# Side-chain choices in a nanobody against a Pseudomonas nucleotidyl transferase domain protein

The surface covered by the binder combined several β-strands, an adjoining helix and nearby loops. It offered hydrophobic side chains for packing, interspersed with acidic residues and exposed backbone groups. It belonged to a polymerase nucleotidyl transferase domain-containing protein from Pseudomonas, and the binder was a 122-residue nanobody. All structures and binding effects described here were inferred by computation rather than observed.

Target sequence: MSLSAIIFSLEQLAVGDFKEVILADGGHVSFGKPFRGSIREGDSDIWLALHSKDVIDEFYDAEDLQEWEDVLGAVPQVMIEVNLDHTEHAKLMYLKVFLSFAKAWPCILYDVDDAVLSYSSVLEKYKALLG

Starting nanobody: EVQLVESGGGLVQPGGSLRLSCAASGFTSHFSKTGWFRQAPGQEREFVAWIYSLTGREYYSDSAKGRFTISRDNAKNTVYLQMNSLKPEDTGVYFCAKKDYFLSGSEDDYSWGQGTQVTVSS

Co-folded model of the target and the binder:
């Protein structure tokens, strides 16, 4: 099973917004359903897919969504699936791309270790990995 | 490429039970669902149940609710359908199906198993 994480946006995020962030981070996008992105740095790759609220509603029932609303004050509107290769550098890359989205949209991260992280927690983790 | 292998079908009397298994190999991800469809002779395939890999959410057709239970063993990449209180109308070929949401967002773009026969008769 590949390493995966989820970027949740608490506000609507359109295909064009997703494209702009991926391109700005040096990545590429591809047409399709779902709309996809990829970012490569050296020999490390991450892959992204933009999923709408409909997909969130398939995976999460009302009780799950209520729990998020109670903790976060909102229900996620968009889910960005992130898949990492097995390189250590990919673990830096996905945090960086999360921060890129989180600069413009209120985001949370369901990280590769199944922890739910806020913007500030991800920023601290990213800085720690940079040394 | 995902390959799905069903087992556990057979002949059973009305009121009896069977447990079907679906073992998956190949690509697997958290963003998928695995489930069961069935097909009686001369009929179209009909949905029975889904289980979602990420959350474990279960979803059942009206005919399955209360009698059938879908479950998973992530360590074995295997999904089960426990069928209780079987009726003659449950007779058919039961197919395992899997959808990976990263690979396709299209409705009905499933990988399918070969099917296993379930026969409920006295």
């Amino acid at each position: 099973m590949s390493l995966s994480a989820i970027i949740f946006s608490l506000e609507q995020l359109a295909v064009g917004d997703f494209k702009e962030v991926i391109l700005a981070d040096g990545g590429h996008v591809s047409f399709g359903k779902p709309f996809r992105g990829s970012i490569r740095e050296g020999d490390s790759d991450i892959w992204l897919a933009l999923h709408s609220k409909d997909v969130i509603d398939e995976f999460y029932d009302a009780e799950d969504l209520q729990e998020w609303e109670d903790v976060l004050g909102a229900v996620p509107q968009v889910m960005i699936e992130v898949n990492l290769d097995h390189t250590e550098h990919a673990k830096l890359m996905y945090l960086k791309v999360f921060l890129s989205f989180a600069k413009a949209w209120p985001c949370i991260l369901y990280d590769v270790d199944d922890a739910v992280l806020s913007y500030s927690s991800v920023l601290e983790k990213y800085k720690a990995l940079l040394g | 490429e995902v390959q799905l292998v069903e087992s556990g079908g057979g002949l059973v009397q009305p009121g009896g039970s069977l447990r079907l298994s679906c073992a998956a190999s190949g690509f697997t991800s958290h963003f998928s669902k695995t489930g069961w469809f069935r097909q009686a002779p001369g009929q179209e395939r009909e949905f029975v149940a889904w289980i979602y890999s990420l959350t474990g959410r279960e979803y059942y057709s009206d005919s399955a609710k209360g009698r059938f239970t879908i479950s998973r063993d992530n360590a074995k990449n295997t999904v089960y359908l426990q069928m209780n209180s079987l009726k003659p109308e449950d007779t058919g070929v039961y197919f395992c199906a899997k959808k990976d949401y990263f690979l396709s967002g299209s409705e009905d773009d499933y990988s399918w198993g070969q099917g296993t026969q379930v026969t409920v008769s006295s």

Residues are numbered sequentially along each chain, without an antibody numbering scheme.

In the starting model, all three complementarity-determining regions (CDRs) met the target. CDR1 placed F31 against the target's strand residues I6, M79 and E81. CDR2 lay along the target's helix and following loop, from D57 to D61. CDR3 touched the same helix through Y101 and set F102 against target R36, W47, L48, A49 and E81. Each candidate was made from, and compared with, the working design, meaning the best design up to that point.

## 1. H30->A

In CDR1, H30 formed a hydrogen bond with target S4. With H30->A, the nanobody was predicted to rank alongside the starting design, which remained the working design.

The backbone of A30 bonded to target E81, while binder R57 and F102 lost some contacts. The new bond may have offset these losses.

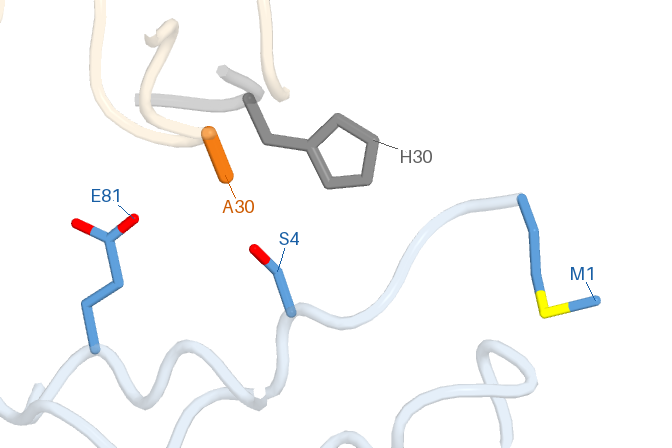
H30->A near target S4 and E81, with the old side chain in gray, the new one in orange and target residues in blue. Only one of the repeated predictions is pictured each time, with dashes for its possible hydrogen bonds; a bond that most other predictions lack is treated as absent in the text.

## 2. F31->W

F31->W enlarged the CDR1 ring that rested against target I6, M79 and E81. In short, predicted binding was far worse.

The variant could not be placed reliably on the target. The double ring of tryptophan was possibly too large for the space over the strands.

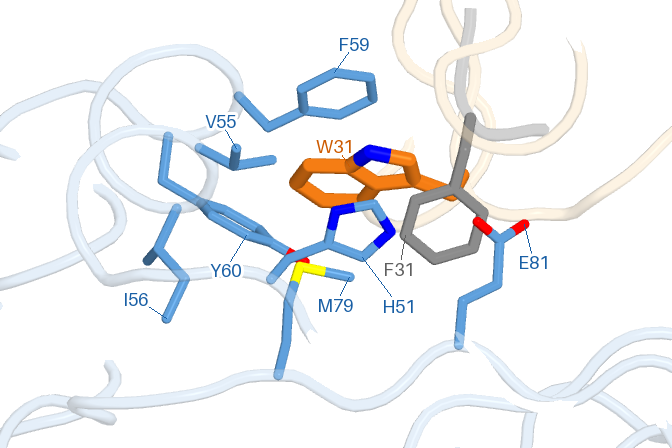
F31->W among target H51, F59, M79 and E81.

## 3. G105->D

G105->D added an acidic side chain in CDR3, where glycine made a backbone-to-backbone hydrogen bond with target K33. This variant was one to keep: it was predicted to bind better and became the working design.

D105 preserved the bond and also packed against K33 and P34 in the target loop. The added contact probably helped, and a negative charge may have suited the neighboring lysine, although no salt bridge was modelled.

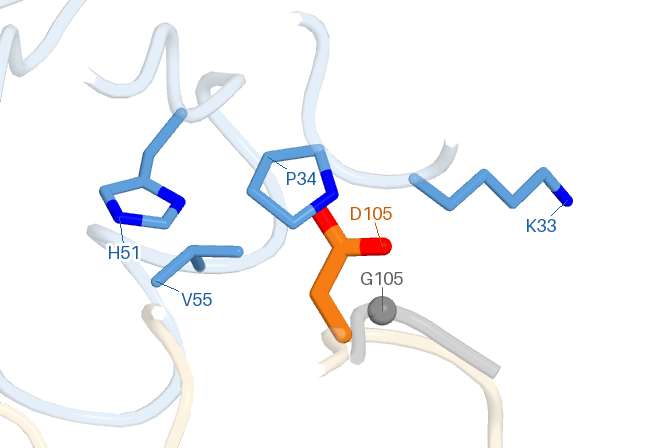
G105->D beside target K33 and P34.

## 4. H30->A

H30->A was next made in the design carrying D105, where the histidine only grazed target S4 and F59. With alanine in place, predicted binding fell sharply.

A30 again bonded through its backbone to target E81. Binder F27 and F31 gained contact with target N83 and F59, respectively, while binder R57 lost its bond to the backbone of target D57. These changes did not readily explain why a previously neutral substitution now cost so much.

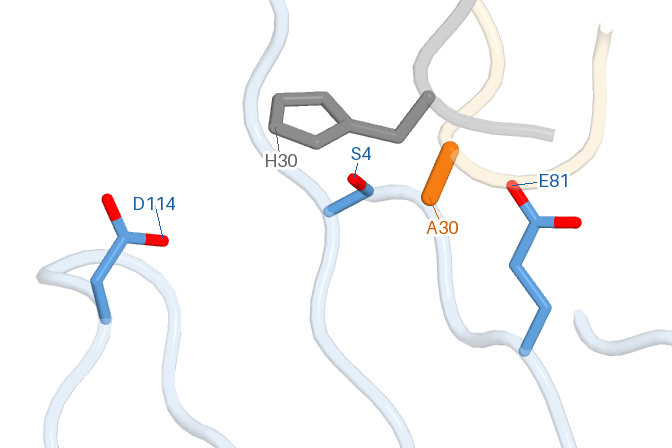
H30->A near target S4, E81 and D114.

## 5. F31->W

F31->W was also repeated with D105 present, the phenylalanine still lying against target I6, M79 and E81. The candidate ranked far below the working design in predicted binding.

Once more, no dependable binding arrangement emerged. The same result in both backgrounds suggested a local limit on size.

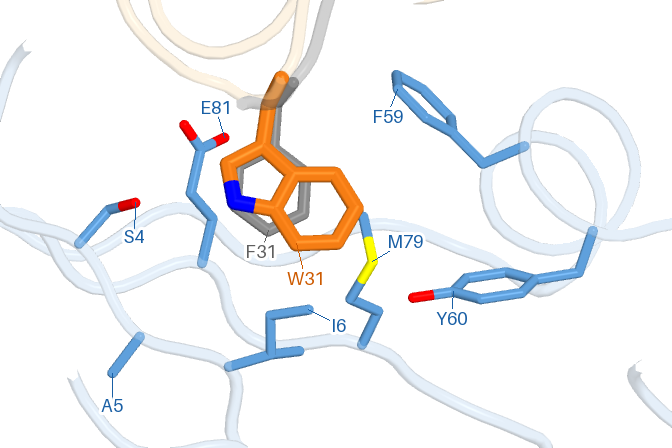
F31->W among target I6, F59, M79 and E81.

## 6. R57->Y

In CDR2, R57 hydrogen-bonded to the backbone of target D57 and E58 and leaned against target D61. The computed verdict on R57->Y was much worse.

The model left the variant's position uncertain. A rigid, neutral ring was probably a poor replacement for a flexible, positive side chain beside this acidic stretch.

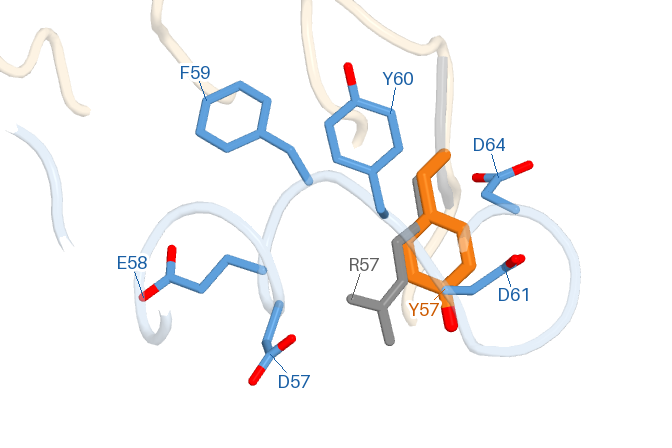
R57->Y, with the variant laid onto the earlier design's pose, near target D57, E58 and D61.

## 7. S29->G

S29->G removed a small CDR1 side chain at a position that only brushed target E81. This variant was one to drop, with far weaker predicted binding.

G29 lightly touched target S4 and E81, and binder H30 gained hydrogen bonds to both. Target F59 gained packing from binder F31 but lost it from binder T55. The contacts did not account for so large a decline, though glycine may have made the loop too flexible.

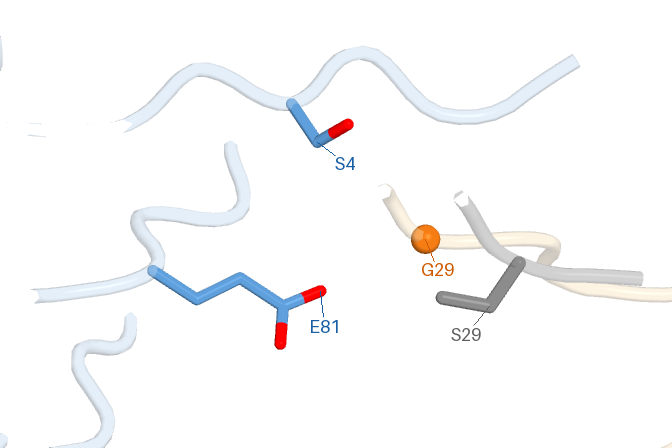
S29->G near target S4 and E81.

## 8. H30->Y

H30->Y put a larger ring where the binder's histidine made glancing contact with target S4 and F59. With tyrosine in place, modelled binding dropped steeply.

No trustworthy pose was obtained. Since alanine had also fared badly in this background, histidine's particular shape or polarity may have mattered more than its sparse contacts implied.

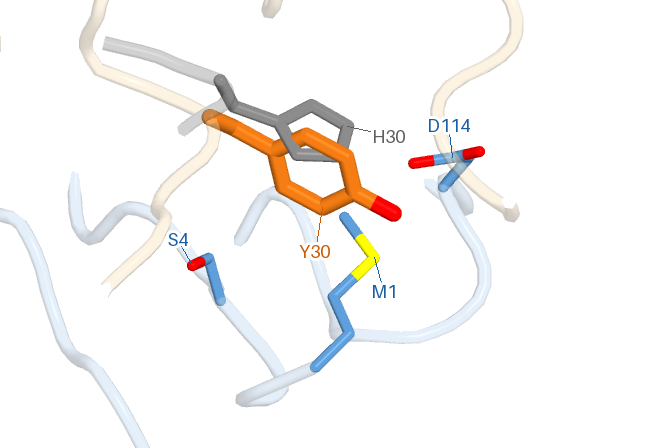
H30->Y near target M1, S4 and D114.

## 9. K33->Y

The binder's own K33, in CDR1, formed a salt bridge with E58 on the target helix. With K33->Y, the nanobody was expected to rank far below the working design.

Its new contacts could not be assigned with confidence. Tyrosine carries no positive charge, so loss of the ion pair was a plausible cause, as was the added bulk.

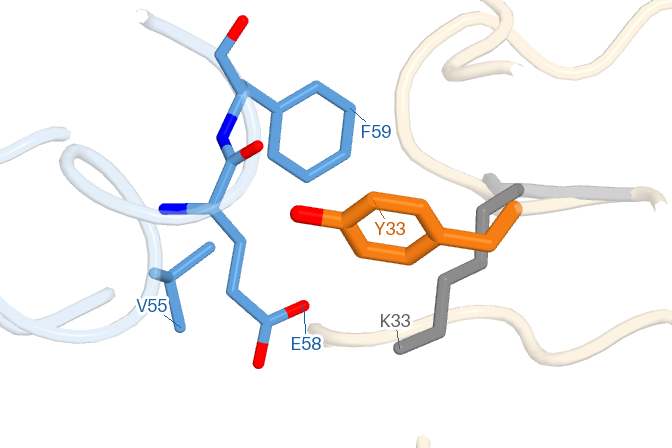
K33->Y, with the variant laid onto the earlier design's pose, beside target V55, E58 and F59.

## 10. K33->N

K33->N replaced the same binder lysine, the partner of target E58, with a short, neutral amide. Put simply, the prediction was far worse.

This variant also lacked a reliable pose. Because a small polar residue and a large aromatic one both did poorly, lysine's charge and reach offered a better explanation than crowding.

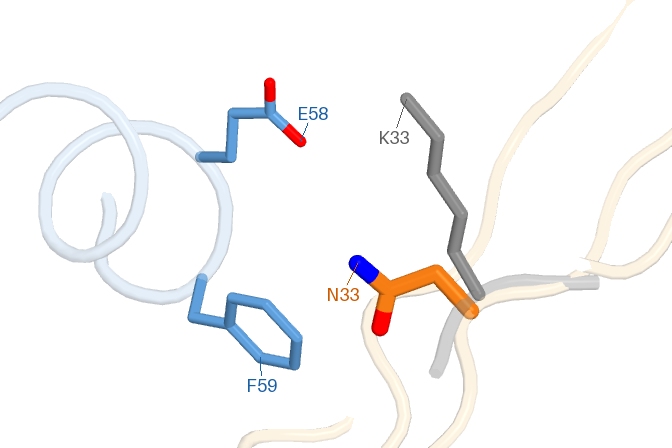
K33->N, with the variant laid onto the earlier design's pose, beside target E58 and F59.

## 11. Y101->F

In CDR3, Y101 packed against target V55, E58 and F59 and hydrogen-bonded to that same glutamate. Y101->F removed only its hydroxyl group. The variant was set aside, as it was predicted to bind far more weakly.

The model gave no firm placement for it. Phenylalanine retained the ring, which pointed to the hydroxyl's bond with target E58 as the important loss.

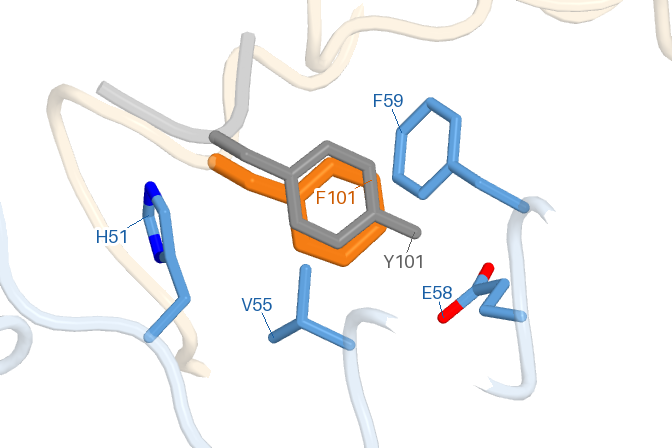
Y101->F beside target V55, E58 and F59.

## 12. F31->L

F31->L exchanged the CDR1 ring on target I6, M79 and E81 for a smaller, branched side chain. With leucine in place, predicted binding rose, and the working design now carried both L31 and D105.

L31 kept those contacts and added target H51 and F59. Binder H30 now packed against target Y110 and hydrogen-bonded to target D114, while binder F102 reached target N83. Leucine probably fitted between strands and helix more comfortably than either aromatic residue, letting its neighbors settle against the surface.

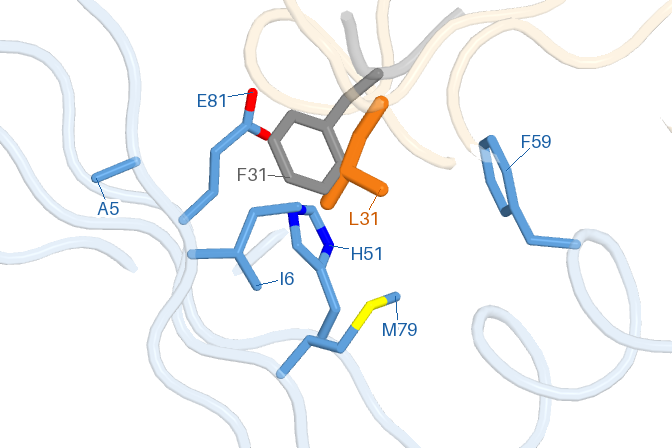
F31->L among target I6, H51, F59, M79 and E81.

## 13. T55->L

In CDR2, T55 bonded to the backbone of target F59 and rested against target F59 and Y60. With T55->L, the nanobody was predicted to rank level with the working design, so threonine stayed.

L55 packed against target Y60 and D64 but gave up the interactions with F59. New packing apparently balanced what was lost.

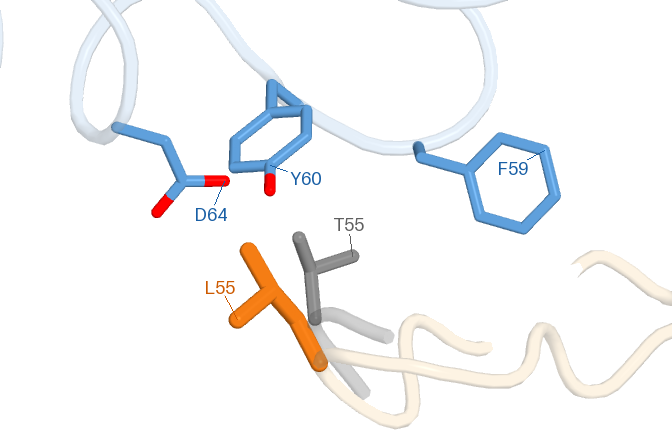
T55->L near target F59, Y60 and D64.

## 14. S104->G

S104->G trimmed a CDR3 residue that skimmed target K33, P34 and R36. In a word, the predicted effect was neutral, and serine was retained.

Glycine made the same faint contacts, suggesting that the serine side chain contributed little.

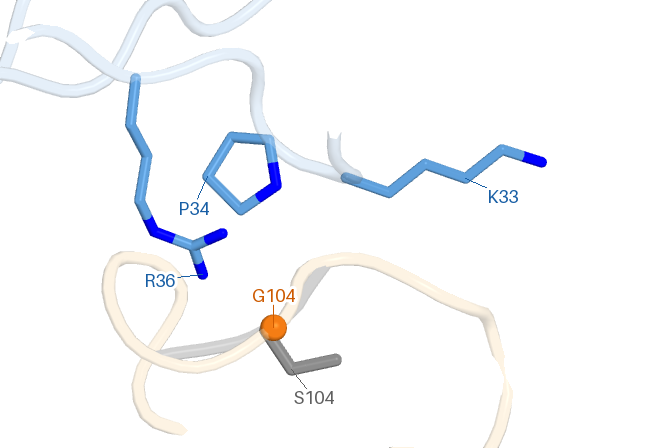
S104->G beside target K33, P34 and R36.

## 15. Y52->I

Y52->I replaced a CDR2 ring that lay against target E58 and F59. This variant was discarded, with weaker predicted binding.

I52 kept only the contact with target F59. Binder T55 lost its hold on that residue, and binder R57 traded its bond to the backbone of target D57 for salt bridges with target D61 and D64. Binder H30 also gained contact with target I6. These gains apparently did not compensate for a looser fit along the helix.

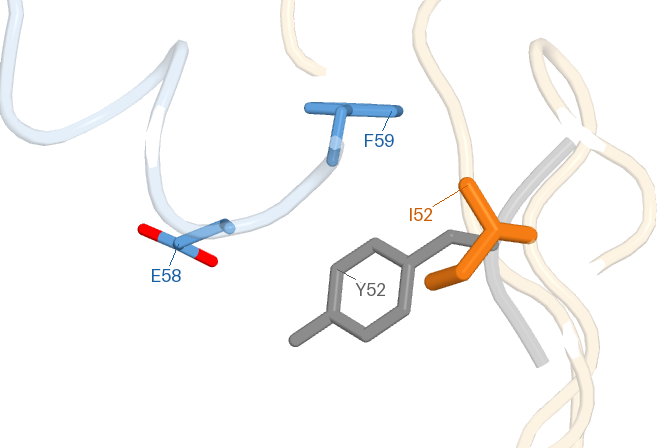
Y52->I beside target E58 and F59.

## 16. R57->K

R57->K changed the CDR2 arginine that bonded to the backbone of target D57 and E58 and lay against target D61. With lysine in place, predicted binding stayed level, and the working design kept arginine.

K57 made only slight contact with target F59 and D61, so the backbone bonds appeared dispensable. Taken with the tyrosine result, this suggested that a flexible, positive side chain was what suited the acidic surroundings.

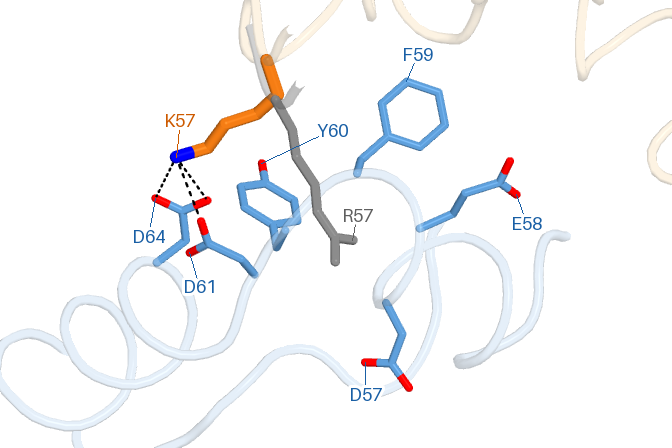
R57->K near target D57, E58, F59 and D61.

## 17. L31->Y

L31->Y returned an aromatic ring to the CDR1 position that contacted target I6, H51, F59, M79 and E81. The candidate was computed to rank far below the working design.

The nanobody shifted, and Y31 found no consistent partner. Binder H30 lost target Y110 and D114, and binder L54 lost target F59. Like tryptophan, tyrosine probably brought too much bulk, along with a polar group that was hard to bury.

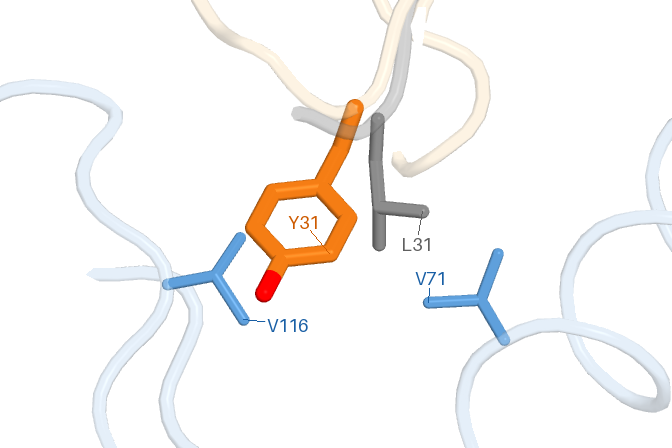
L31->Y, with the old binder laid onto the new pose, shown with target V71 and V116.

## 18. S104->T

S104->T added a methyl group to the CDR3 serine that lightly touched target K33, P34 and R36. The predicted effect was best summed up as neutral, and the substitution was not carried forward.

T104 made the same marginal contacts, although binder D105 no longer packed against target P34. As with glycine, the position seemed tolerant of small residues.

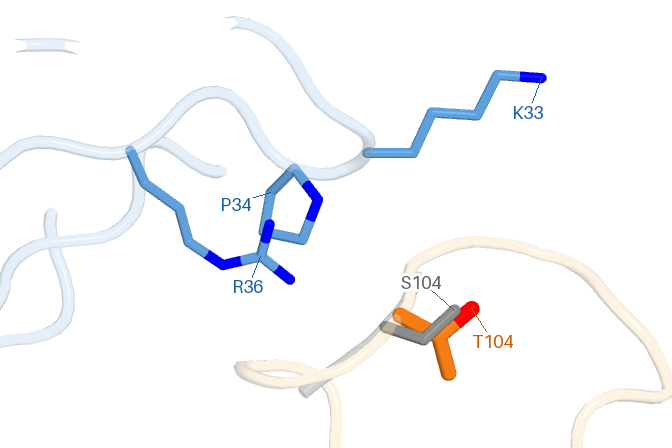
S104->T beside target K33, P34 and R36.

## What the predictions favored

The best design overall carried F31->L and G105->D and ranked far above the start in predicted binding. Its interface was modelled with moderate confidence.

Final nanobody: EVQLVESGGGLVQPGGSLRLSCAASGFTSHLSKTGWFRQAPGQEREFVAWIYSLTGREYYSDSAKGRFTISRDNAKNTVYLQMNSLKPEDTGVYFCAKKDYFLSDSEDDYSWGQGTQVTVSS

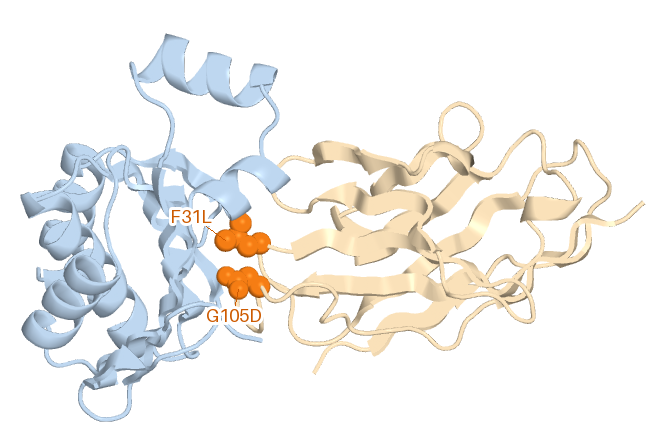
The final complex, with the target in pale blue, the binder in pale orange and the side chains from F31->L and G105->D as orange spheres.

At the target helix, the predictions favored surrounding E58 with complementary groups: a salt bridge from binder K33, a hydroxyl from binder Y101 and an aromatic face from binder Y52. Nearby, binder position 57 accepted either arginine or lysine. Over the strands, they favored a compact hydrophobic residue at binder position 31, with leucine the best of those tried, preceded by S29 and H30.

In CDR3, aspartate was preferred to glycine at position 105, beside the target's K33 loop. Binder L54 and F102 supplied further hydrophobic packing, and the backbones of F102 and L103 bonded to target R36, though these positions were not varied. Binder positions 55 and 104 tolerated the replacements tried without benefit.

The predictions argued against tryptophan or tyrosine at binder position 31, tyrosine at 57, glycine at 29 and replacing H30 once D105 was present. They also consistently disfavored removing the charge, hydroxyl or ring with which binder K33, Y101 and Y52 engaged target E58.